User: An arginine, the first of a pair ending a helix, stands out on my target, a Lacal_2735 family protein from Gammaproteobacteria. What suits an antibody Fv here?

Target: MNHTHSGYVRIATITLLSVLSMFSFLKSNPTQKLKKQHSMLLEQAMQAQRRGDIRTYSRLTAEAEEIYTKIKNLSSE

Starting Fv: VH: QVQLVQSGAEVRKPGASTKVSCKASGYTFFGPYSHWVRQAPGQGLEWMGIINLLTGNPTYAQKLQGRVTMTRDTSTSTVYMELSSLRSEDTAVYYCARESVLLRYGPGALAYWGQGTLVTVSS VL: QSVLTQPSSVSGTPGQRVTISCSGSSSNVEILGVNWYQQLPGTAPKLLIYGNNKRPSGVPDRFSGSKSGTSASLAISGLQSEDEADYYCAATPSNSYYLVFGGGTKLTVL

Structure prediction before any mutation:
Amino acid sequence: MNHTHSGYVRIATITLLSVLSMFSFLKSNPTQKLKKQHSMLLEQAMQAQRRGDIRTYSRLTAEAEEIYTKIKNLSSE
Amino acid sequence: QVQLVQSGAEVRKPGASTKVSCKASGYTFFGPYSHWVRQAPGQGLEWMGIINLLTGNPTYAQKLQGRVTMTRDTSTSTVYMELSSLRSEDTAVYYCARESVLLRYGPGALAYWGQGTLVTVSS
Amino acid sequence: QSVLTQPSSVSGTPGQRVTISCSGSSSNVEILGVNWYQQLPGTAPKLLIYGNNKRPSGVPDRFSGSKSGTSASLAISGLQSEDEADYYCAATPSNSYYLVFGGGTKLTVL
């Protein structure tokens, strides 16, 4: 659950909103959601590449690789 | 298995329309753009257009502007190309093609191709 | 006008090195990288070279690409009979969604 990295305010406590978010997340297809995020990052990276924006392209490529790794790990488990 | 599977061959009369489908399997291999390329008998490859699969926004070859429509159905992973006001010179094999998920290939590198769909426009 | 010009045909004998040229018609149009496709008779095209000179997995290293200015070249060393096919260069102009194909080159292995 890499999404909880910043949700770390919960040294001790999950709030009602956090619980409702977890239920919503559990009801959705987590692999499908990650695939959508991955596709968005790829599209943005390719637009940056088309315009020659190397810095944005490099950053978005790294983010896309992180999401892709999550997708592969879920598929194998 | 990575595959782009196109609809079957068609025969049409001049003035009619044709709509070719292309269904993708294997999410982890394809980038977010789909292209259509056609090839008349004995001729070279002709780019027809590209569609952004996230937004549905197409860009068409200027020669075909006004006659071609590209759409997609995200729920079935299928893209469509419709060509209207058909003429005998539209007789061709129509290919769908996709860019790779691997960004190092760069824009316009068509890593995956469908099997082709022959559309014959008989006078 | 982005036009990519290729010779209509080239030929060679087995073991030879052959080259296929791909020339741009306009120096004002930047392109993002030249790709090459091989089309065996009766089949769909296959990506052979991307980014001017890089090979996808499974493409033998006897296929190589290069680019200088508005001209690109595909070289095939150690020519084999199965290399007999049509070859297309292609490129995307900078800041563009367009894809431009060359006219294609028929390679005959004698």

Reply: The starting Fv has no reliably modelled placement. All structures, and all judgments of stronger, weaker or unchanged binding, are computed rather than measured. Numbering is sequential along each chain; H: and L: mark heavy and light residues, and target residues have no prefix. Each mutant builds on the incumbent, the best design so far.

User: Is H:p.Tyr33Gln/H:p.Leu103Arg/L:p.Tyr97Ala a poorer binder than the start?

Reply: Yes, it is predicted to be poorer. The substitutions span CDR-H1, CDR-H3 and CDR-L3, but neither design docks convincingly, so contacts cannot explain the loss.

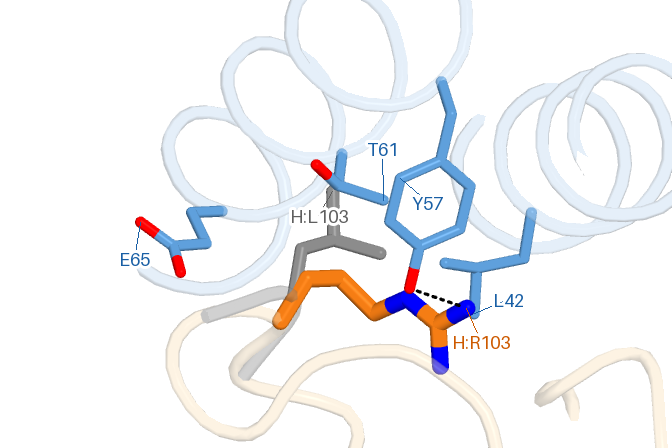
H:p.Leu103Arg, old side chain gray and new orange, with target Leu42, Tyr57, Thr61 and Glu65 in blue. These views use one predicted model apiece and draw its polar contacts as dashes; the text counts only contacts that most of the models share.

User: Would H:p.Pro32Ala be a step backward?

Reply: No, the prediction is more like standing still. Removing this CDR-H1 proline leaves the placement uncertain, and the start remains the incumbent.

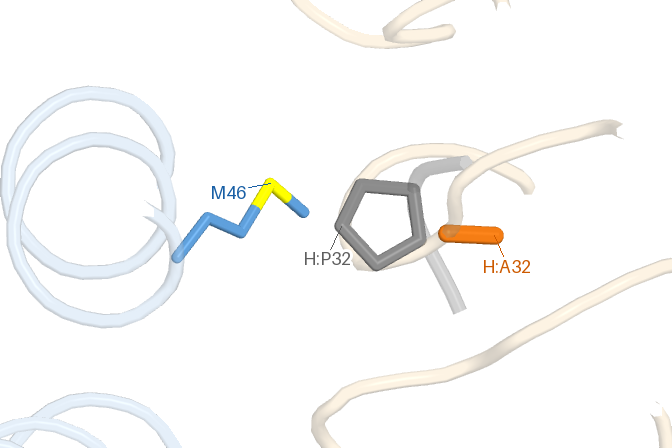
H:p.Pro32Ala with target Met46.

User: What verdict would you give H:p.Leu54His/L:p.Ser94Leu?

Reply: Favourable; predicted binding goes up, and this becomes the incumbent. A credible complex emerges, with H:His54 in CDR-H2 resting against Met40 and Glu43, and L:Leu94 in CDR-L3 grazing Arg50, Arg51 and Gly52. Polar histidine may suit the glutamate better than leucine does, though either substitution could be responsible.

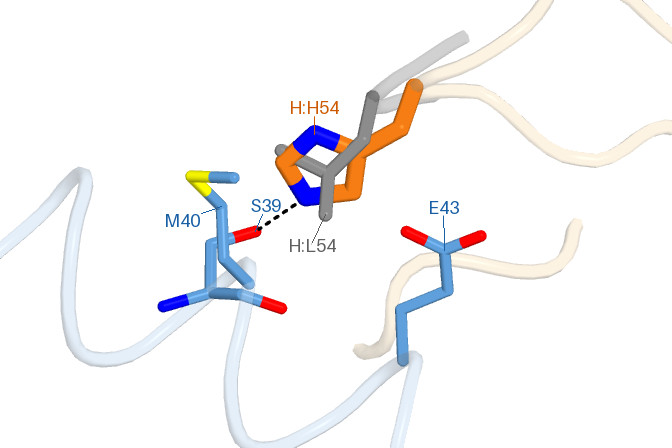
H:p.Leu54His with target Ser39, Met40 and Glu43.

User: Is H:p.Tyr33Trp/H:p.Gly106Lys/L:p.Leu32Thr a poorer binder than the incumbent?

Reply: Yes, poorer as modelled, with no dependable placement. In the incumbent, H:Tyr33 lies against Met46, H:Gly106 in CDR-H3 brushes Gln49, and L:Leu32 in CDR-L1 leans on Arg50. Added bulk or lost hydrophobic contact could be the cause.

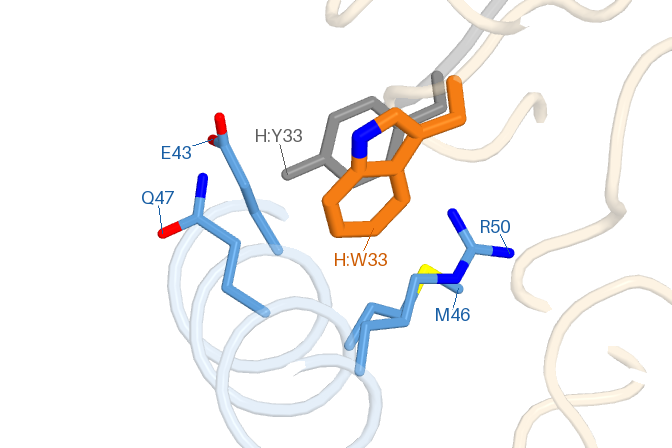
H:p.Tyr33Trp with target Glu43, Met46, Gln47 and Arg50.

User: Would H:p.Phe29Tyr/L:p.Leu32Asp/L:p.Asn95Ser set the binder back?

Reply: Yes, predicted binding worsens and docking becomes uncertain. Beforehand, H:Phe29 in CDR-H1 meets Lys35 and His38, L:Leu32 contacts Arg50, and L:Asn95 shares a backbone-to-backbone hydrogen bond with Arg50. Aspartate's charge may be a poor replacement for leucine's packing, but that substitution is not isolated.

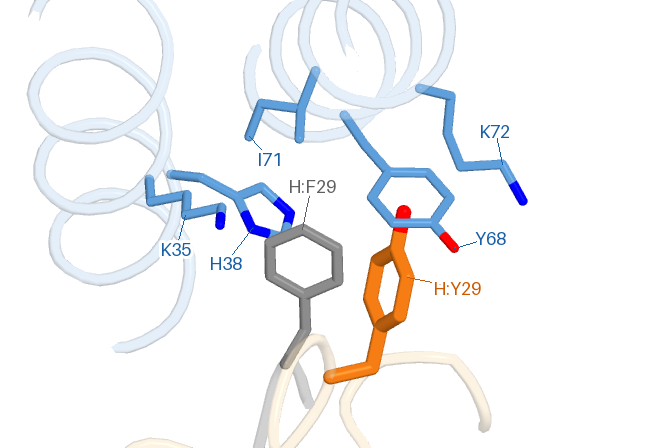
H:p.Phe29Tyr with target Lys35, His38 and Tyr68.

User: How would you judge H:p.Thr28Ile/H:p.Leu102Asn/H:p.Leu103Gly?

Reply: Favourably; computed binding rises, and all three carry forward. In CDR-H3, H:Asn102 makes a backbone hydrogen bond to Tyr57, where leucine had no lasting contact. H:Gly103 gives up packing against Leu42, Ala45, Met46, Tyr57 and Thr61, but keeps its backbone bond to Tyr57 and adds one to Gln49. Glycine's flexibility may help the loop present its backbone. H:Tyr33 also reaches Arg50, while H:Ile28, like the threonine before it, has no stable partner.

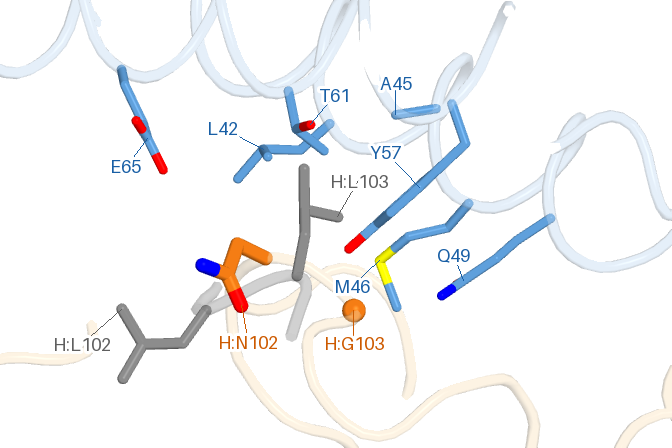
H:p.Leu102Asn/H:p.Leu103Gly with target Gln49, Tyr57, Thr61 and Glu65.

User: Does H:p.Tyr33Phe/H:p.Val101Pro bind more poorly than the incumbent?

Reply: Yes, far more poorly by prediction, without a trustworthy pose. H:Tyr33, which sits against Met46 and Arg50, loses its hydroxyl. H:Val101 has no persistent contact, but proline could distort CDR-H3. Either might explain the drop.

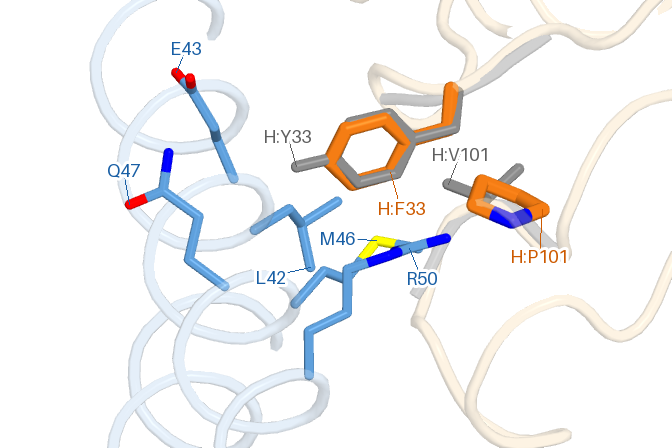
H:p.Tyr33Phe/H:p.Val101Pro with target Leu42, Glu43, Met46 and Arg50.

User: Would H:p.Asn52His/H:p.Glu99Ile/L:p.Leu94Phe be a step backward?

Reply: Yes, modelled binding worsens sharply, and no clear complex forms. The incumbent's H:Asn52 hydrogen-bonds to Glu43, H:Glu99 in CDR-H3 touches Met46 and forms a salt bridge with Arg50, and L:Leu94 rests on Arg51. Isoleucine cannot make that bridge, though the two larger rings may also contribute.

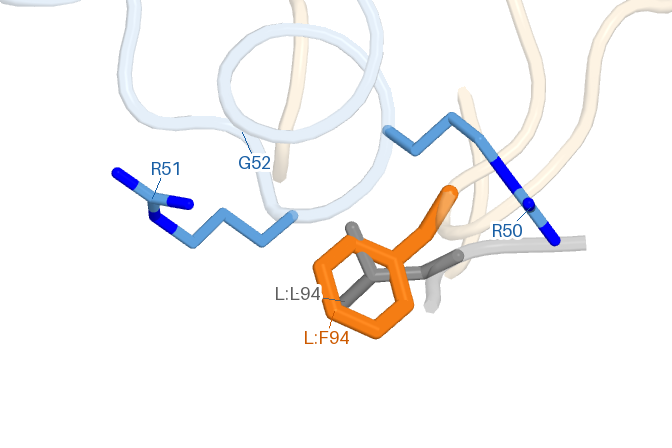
L:p.Leu94Phe with target Arg50, Arg51 and Gly52.

User: What is your verdict on H:p.Pro32Ala/H:p.Tyr33Glu/H:p.Arg104Tyr?

Reply: Unfavourable; predicted binding goes down. H:Glu33 keeps the Met46 contact and forms a salt bridge with Arg50. H:Tyr104 engages Met46 and Tyr57, where arginine only skimmed Tyr57. However, H:Ala32 loses most of proline's packing against Leu42 and Met46. The H:Glu99 bridge also disappears, as do the backbone bonds from H:Asn102 to Tyr57 and H:Gly103 to Gln49. These losses apparently outweigh the gains.

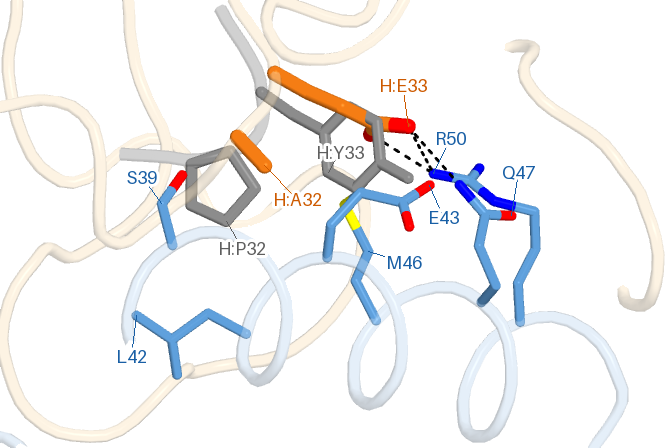
H:p.Pro32Ala/H:p.Tyr33Glu with target Leu42, Met46 and Arg50.

User: Is the H:p.Asn52Ser mutant a poorer binder?

Reply: No, it is predicted to be far better, and becomes the incumbent. Serine preserves this CDR-H2 position's hydrogen bond to Glu43. H:Tyr33 now both contacts and hydrogen-bonds to Glu43, while H:His54 loses its packing there. The shorter side chain plausibly lets the glutamate settle between two hydroxyls.

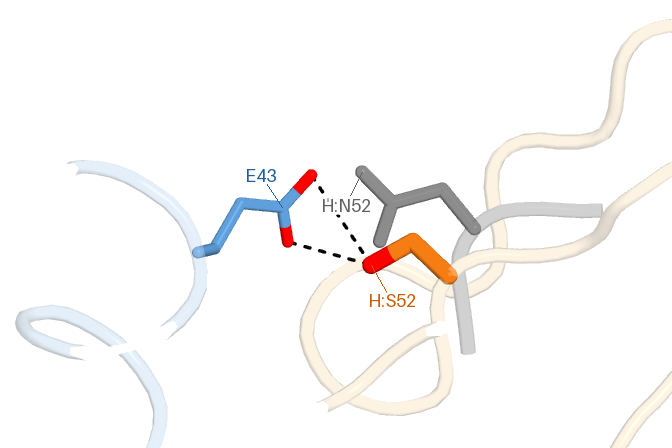
H:p.Asn52Ser with target Glu43.

User: Would H:p.Ser52His lose ground?

Reply: Yes, expected binding worsens greatly. With serine's bond to Glu43 removed, the Fv has no convincing placement. Serine outperforms both asparagine and histidine, suggesting that space here is tight.

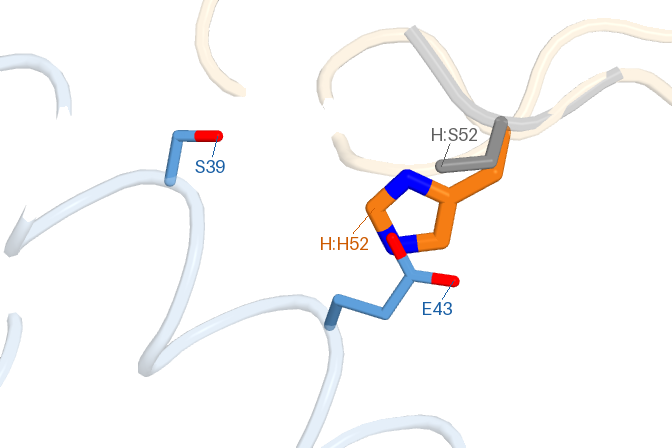
H:p.Ser52His with target Ser39 and Glu43.

User: What verdict does H:p.Ile28Gly/H:p.Phe29Leu/H:p.Pro32Ile get?

Reply: Favourable; computed binding goes up, giving a new incumbent. H:Gly28 now brushes Tyr68, H:Leu29 drops phenylalanine's contacts with His38 and Tyr68, and H:Ile32 covers Leu42, Glu43 and Met46 as proline did. H:Tyr27 gains packing against His38, as do H:His54 and H:Thr55 against Glu43, although H:Glu99 leaves Met46 and L:Tyr97 loses a hydrogen bond to Gln47. CDR-H1 may be settling differently, but no single substitution can take the credit.

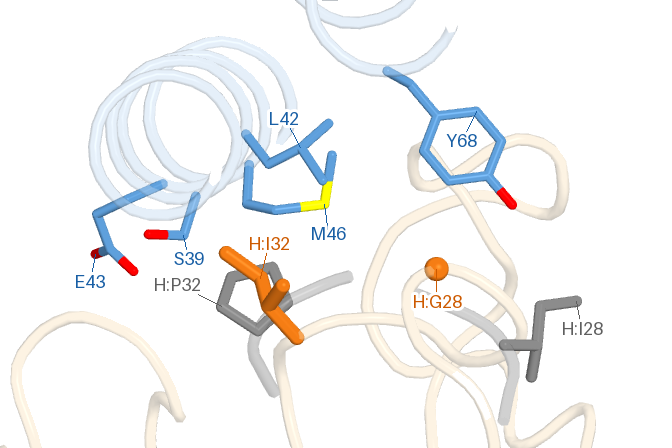
H:p.Ile28Gly/H:p.Pro32Ile with target Leu42, Glu43, Met46 and Tyr68.

User: Is H:p.Tyr33Gly weaker than the incumbent?

Reply: Yes, far weaker in the prediction. Tyrosine hydrogen-bonds to Glu43 and spans Glu43, Met46 and Arg50, whereas glycine scarcely reaches Met46. Bonds from H:Asn102 to Glu65 and H:Gly103 to Gln49 also vanish. A few new contacts elsewhere evidently cannot replace a ring lying across successive helical turns.

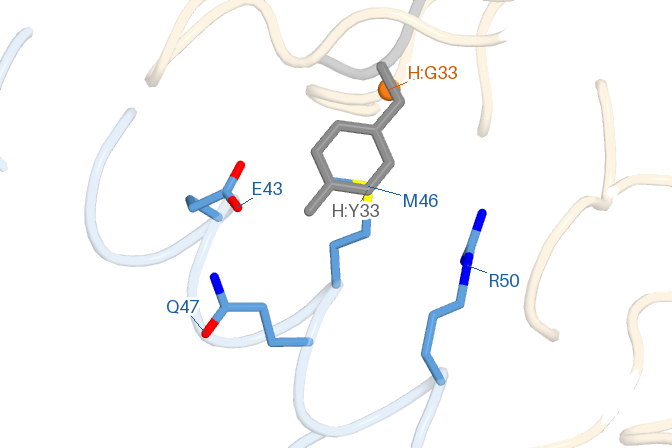
H:p.Tyr33Gly with target Glu43, Met46 and Arg50.

User: Would H:p.Gly108Lys/L:p.Tyr97Gly be a step backward?

Reply: Yes, predicted binding falls steeply, leaving the pose unresolved. In the incumbent, H:Gly108 in CDR-H3 grazes Arg50 and L:Tyr97 lies against it. Lysine could crowd or repel the arginine, and removing the ring could leave it uncovered.

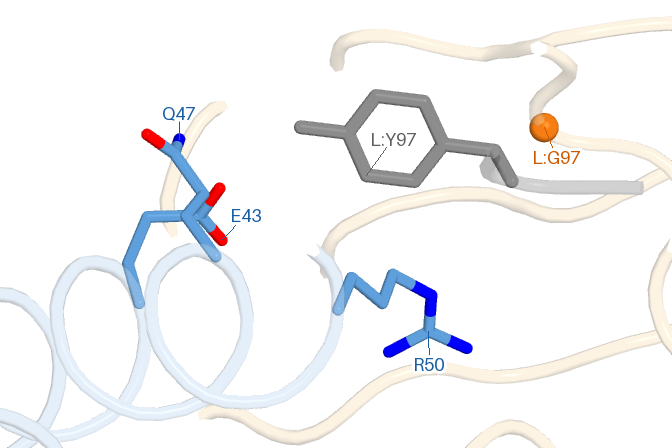
L:p.Tyr97Gly with target Glu43, Gln47 and Arg50.

User: How do you rate L:p.Leu32Asp/L:p.Thr92Ile?

Reply: Very unfavourable; modelled binding drops heavily, and docking is unreliable. Both original residues meet Arg50, L:Thr92 only lightly. Both mutants carrying L:Asp32 fare worse, hinting that nonpolar packing matters more here than opposite charge, though neither isolates it.

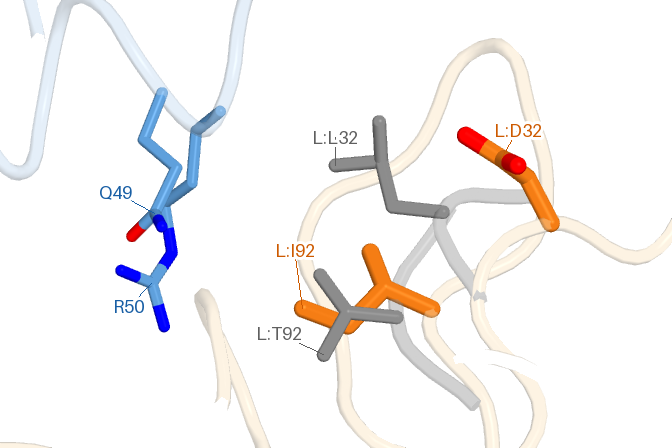
L:p.Leu32Asp/L:p.Thr92Ile with target Gln49 and Arg50.

User: Is H:p.Asn102Gly/H:p.Gly103Leu a poorer binder?

Reply: Yes, it is expected to be poorer. The pair's hydrogen bonds to Gln49, Tyr57 and Glu65 give way to H:Leu103 packing against Thr61 and faint H:Gly102 contacts with Thr61 and Glu65. H:Ile32 also loses Met46. This patch seems to reward hydrogen bonding over hydrophobic bulk.

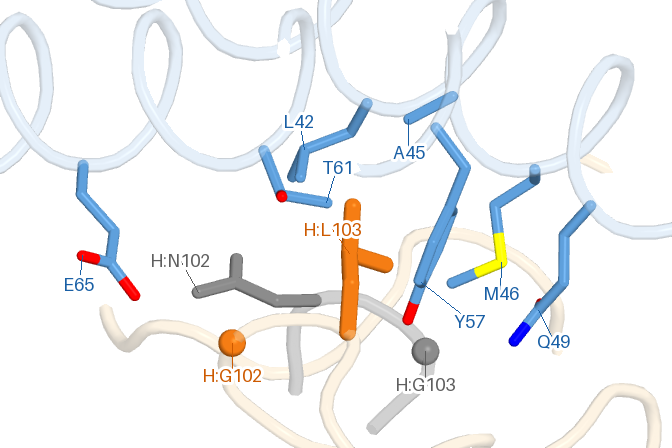
H:p.Asn102Gly/H:p.Gly103Leu with target Gln49, Tyr57, Thr61 and Glu65.

User: Which design is best overall, and what does this target want?

Reply: The best is the incumbent, H:p.Thr28Gly/H:p.Phe29Leu/H:p.Pro32Ile/H:p.Asn52Ser/H:p.Leu54His/H:p.Leu102Asn/H:p.Leu103Gly/L:p.Ser94Leu. It is predicted to bind far better than the start, with a confidently modelled interface.

Its sequence: VH: QVQLVQSGAEVRKPGASTKVSCKASGYGLFGIYSHWVRQAPGQGLEWMGIISLHTGNPTYAQKLQGRVTMTRDTSTSTVYMELSSLRSEDTAVYYCARESVNGRYGPGALAYWGQGTLVTVSS VL: QSVLTQPSSVSGTPGQRVTISCSGSSSNVEILGVNWYQQLPGTAPKLLIYGNNKRPSGVPDRFSGSKSGTSASLAISGLQSEDEADYYCAATPLNSYYLVFGGGTKLTVL

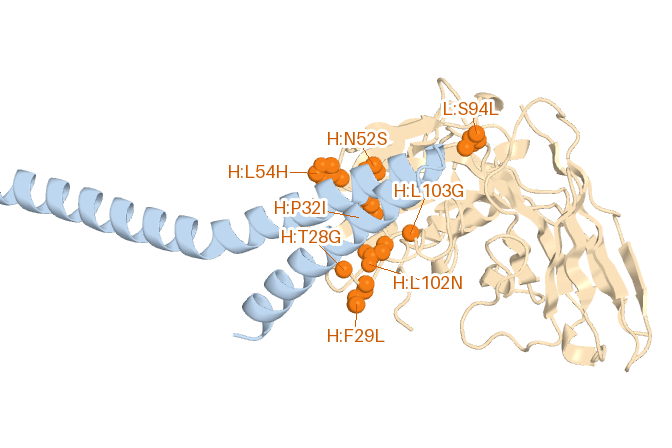
The whole complex, target pale blue and binder pale orange, with side chains differing from the start as orange spheres.

The predictions favour surrounding Arg50 with a salt bridge from H:Glu99, packing from H:Tyr33, H:Pro107, L:Leu32 and L:Tyr97, and backbone bonds from L:Asn95 and L:Ser96, with L:Leu94 against neighbouring Arg51. At Glu43 they favour hydrogen bonds from aromatic H:Tyr33 and small H:Ser52, the choices best supported by single substitutions.

Further along the modelled interface, hydrophobic H:Ile32 covers Leu42 and Met46, H:His54 meets Ser39 and Met40, and H:Tyr27 sits among Lys35, His38, Tyr68 and Ile71. Polar H:Asn102 and flexible H:Gly103 supply hydrogen bonds to Gln49, Tyr57 and Glu65.

The predictions argue against replacing H:Tyr33 or enlarging H:Ser52. Less certainly, since those substitutions come in combinations, they also discourage bulk in place of H:Gly103, losing the H:Glu99 bridge, and trading the packing around Arg50 for new charges.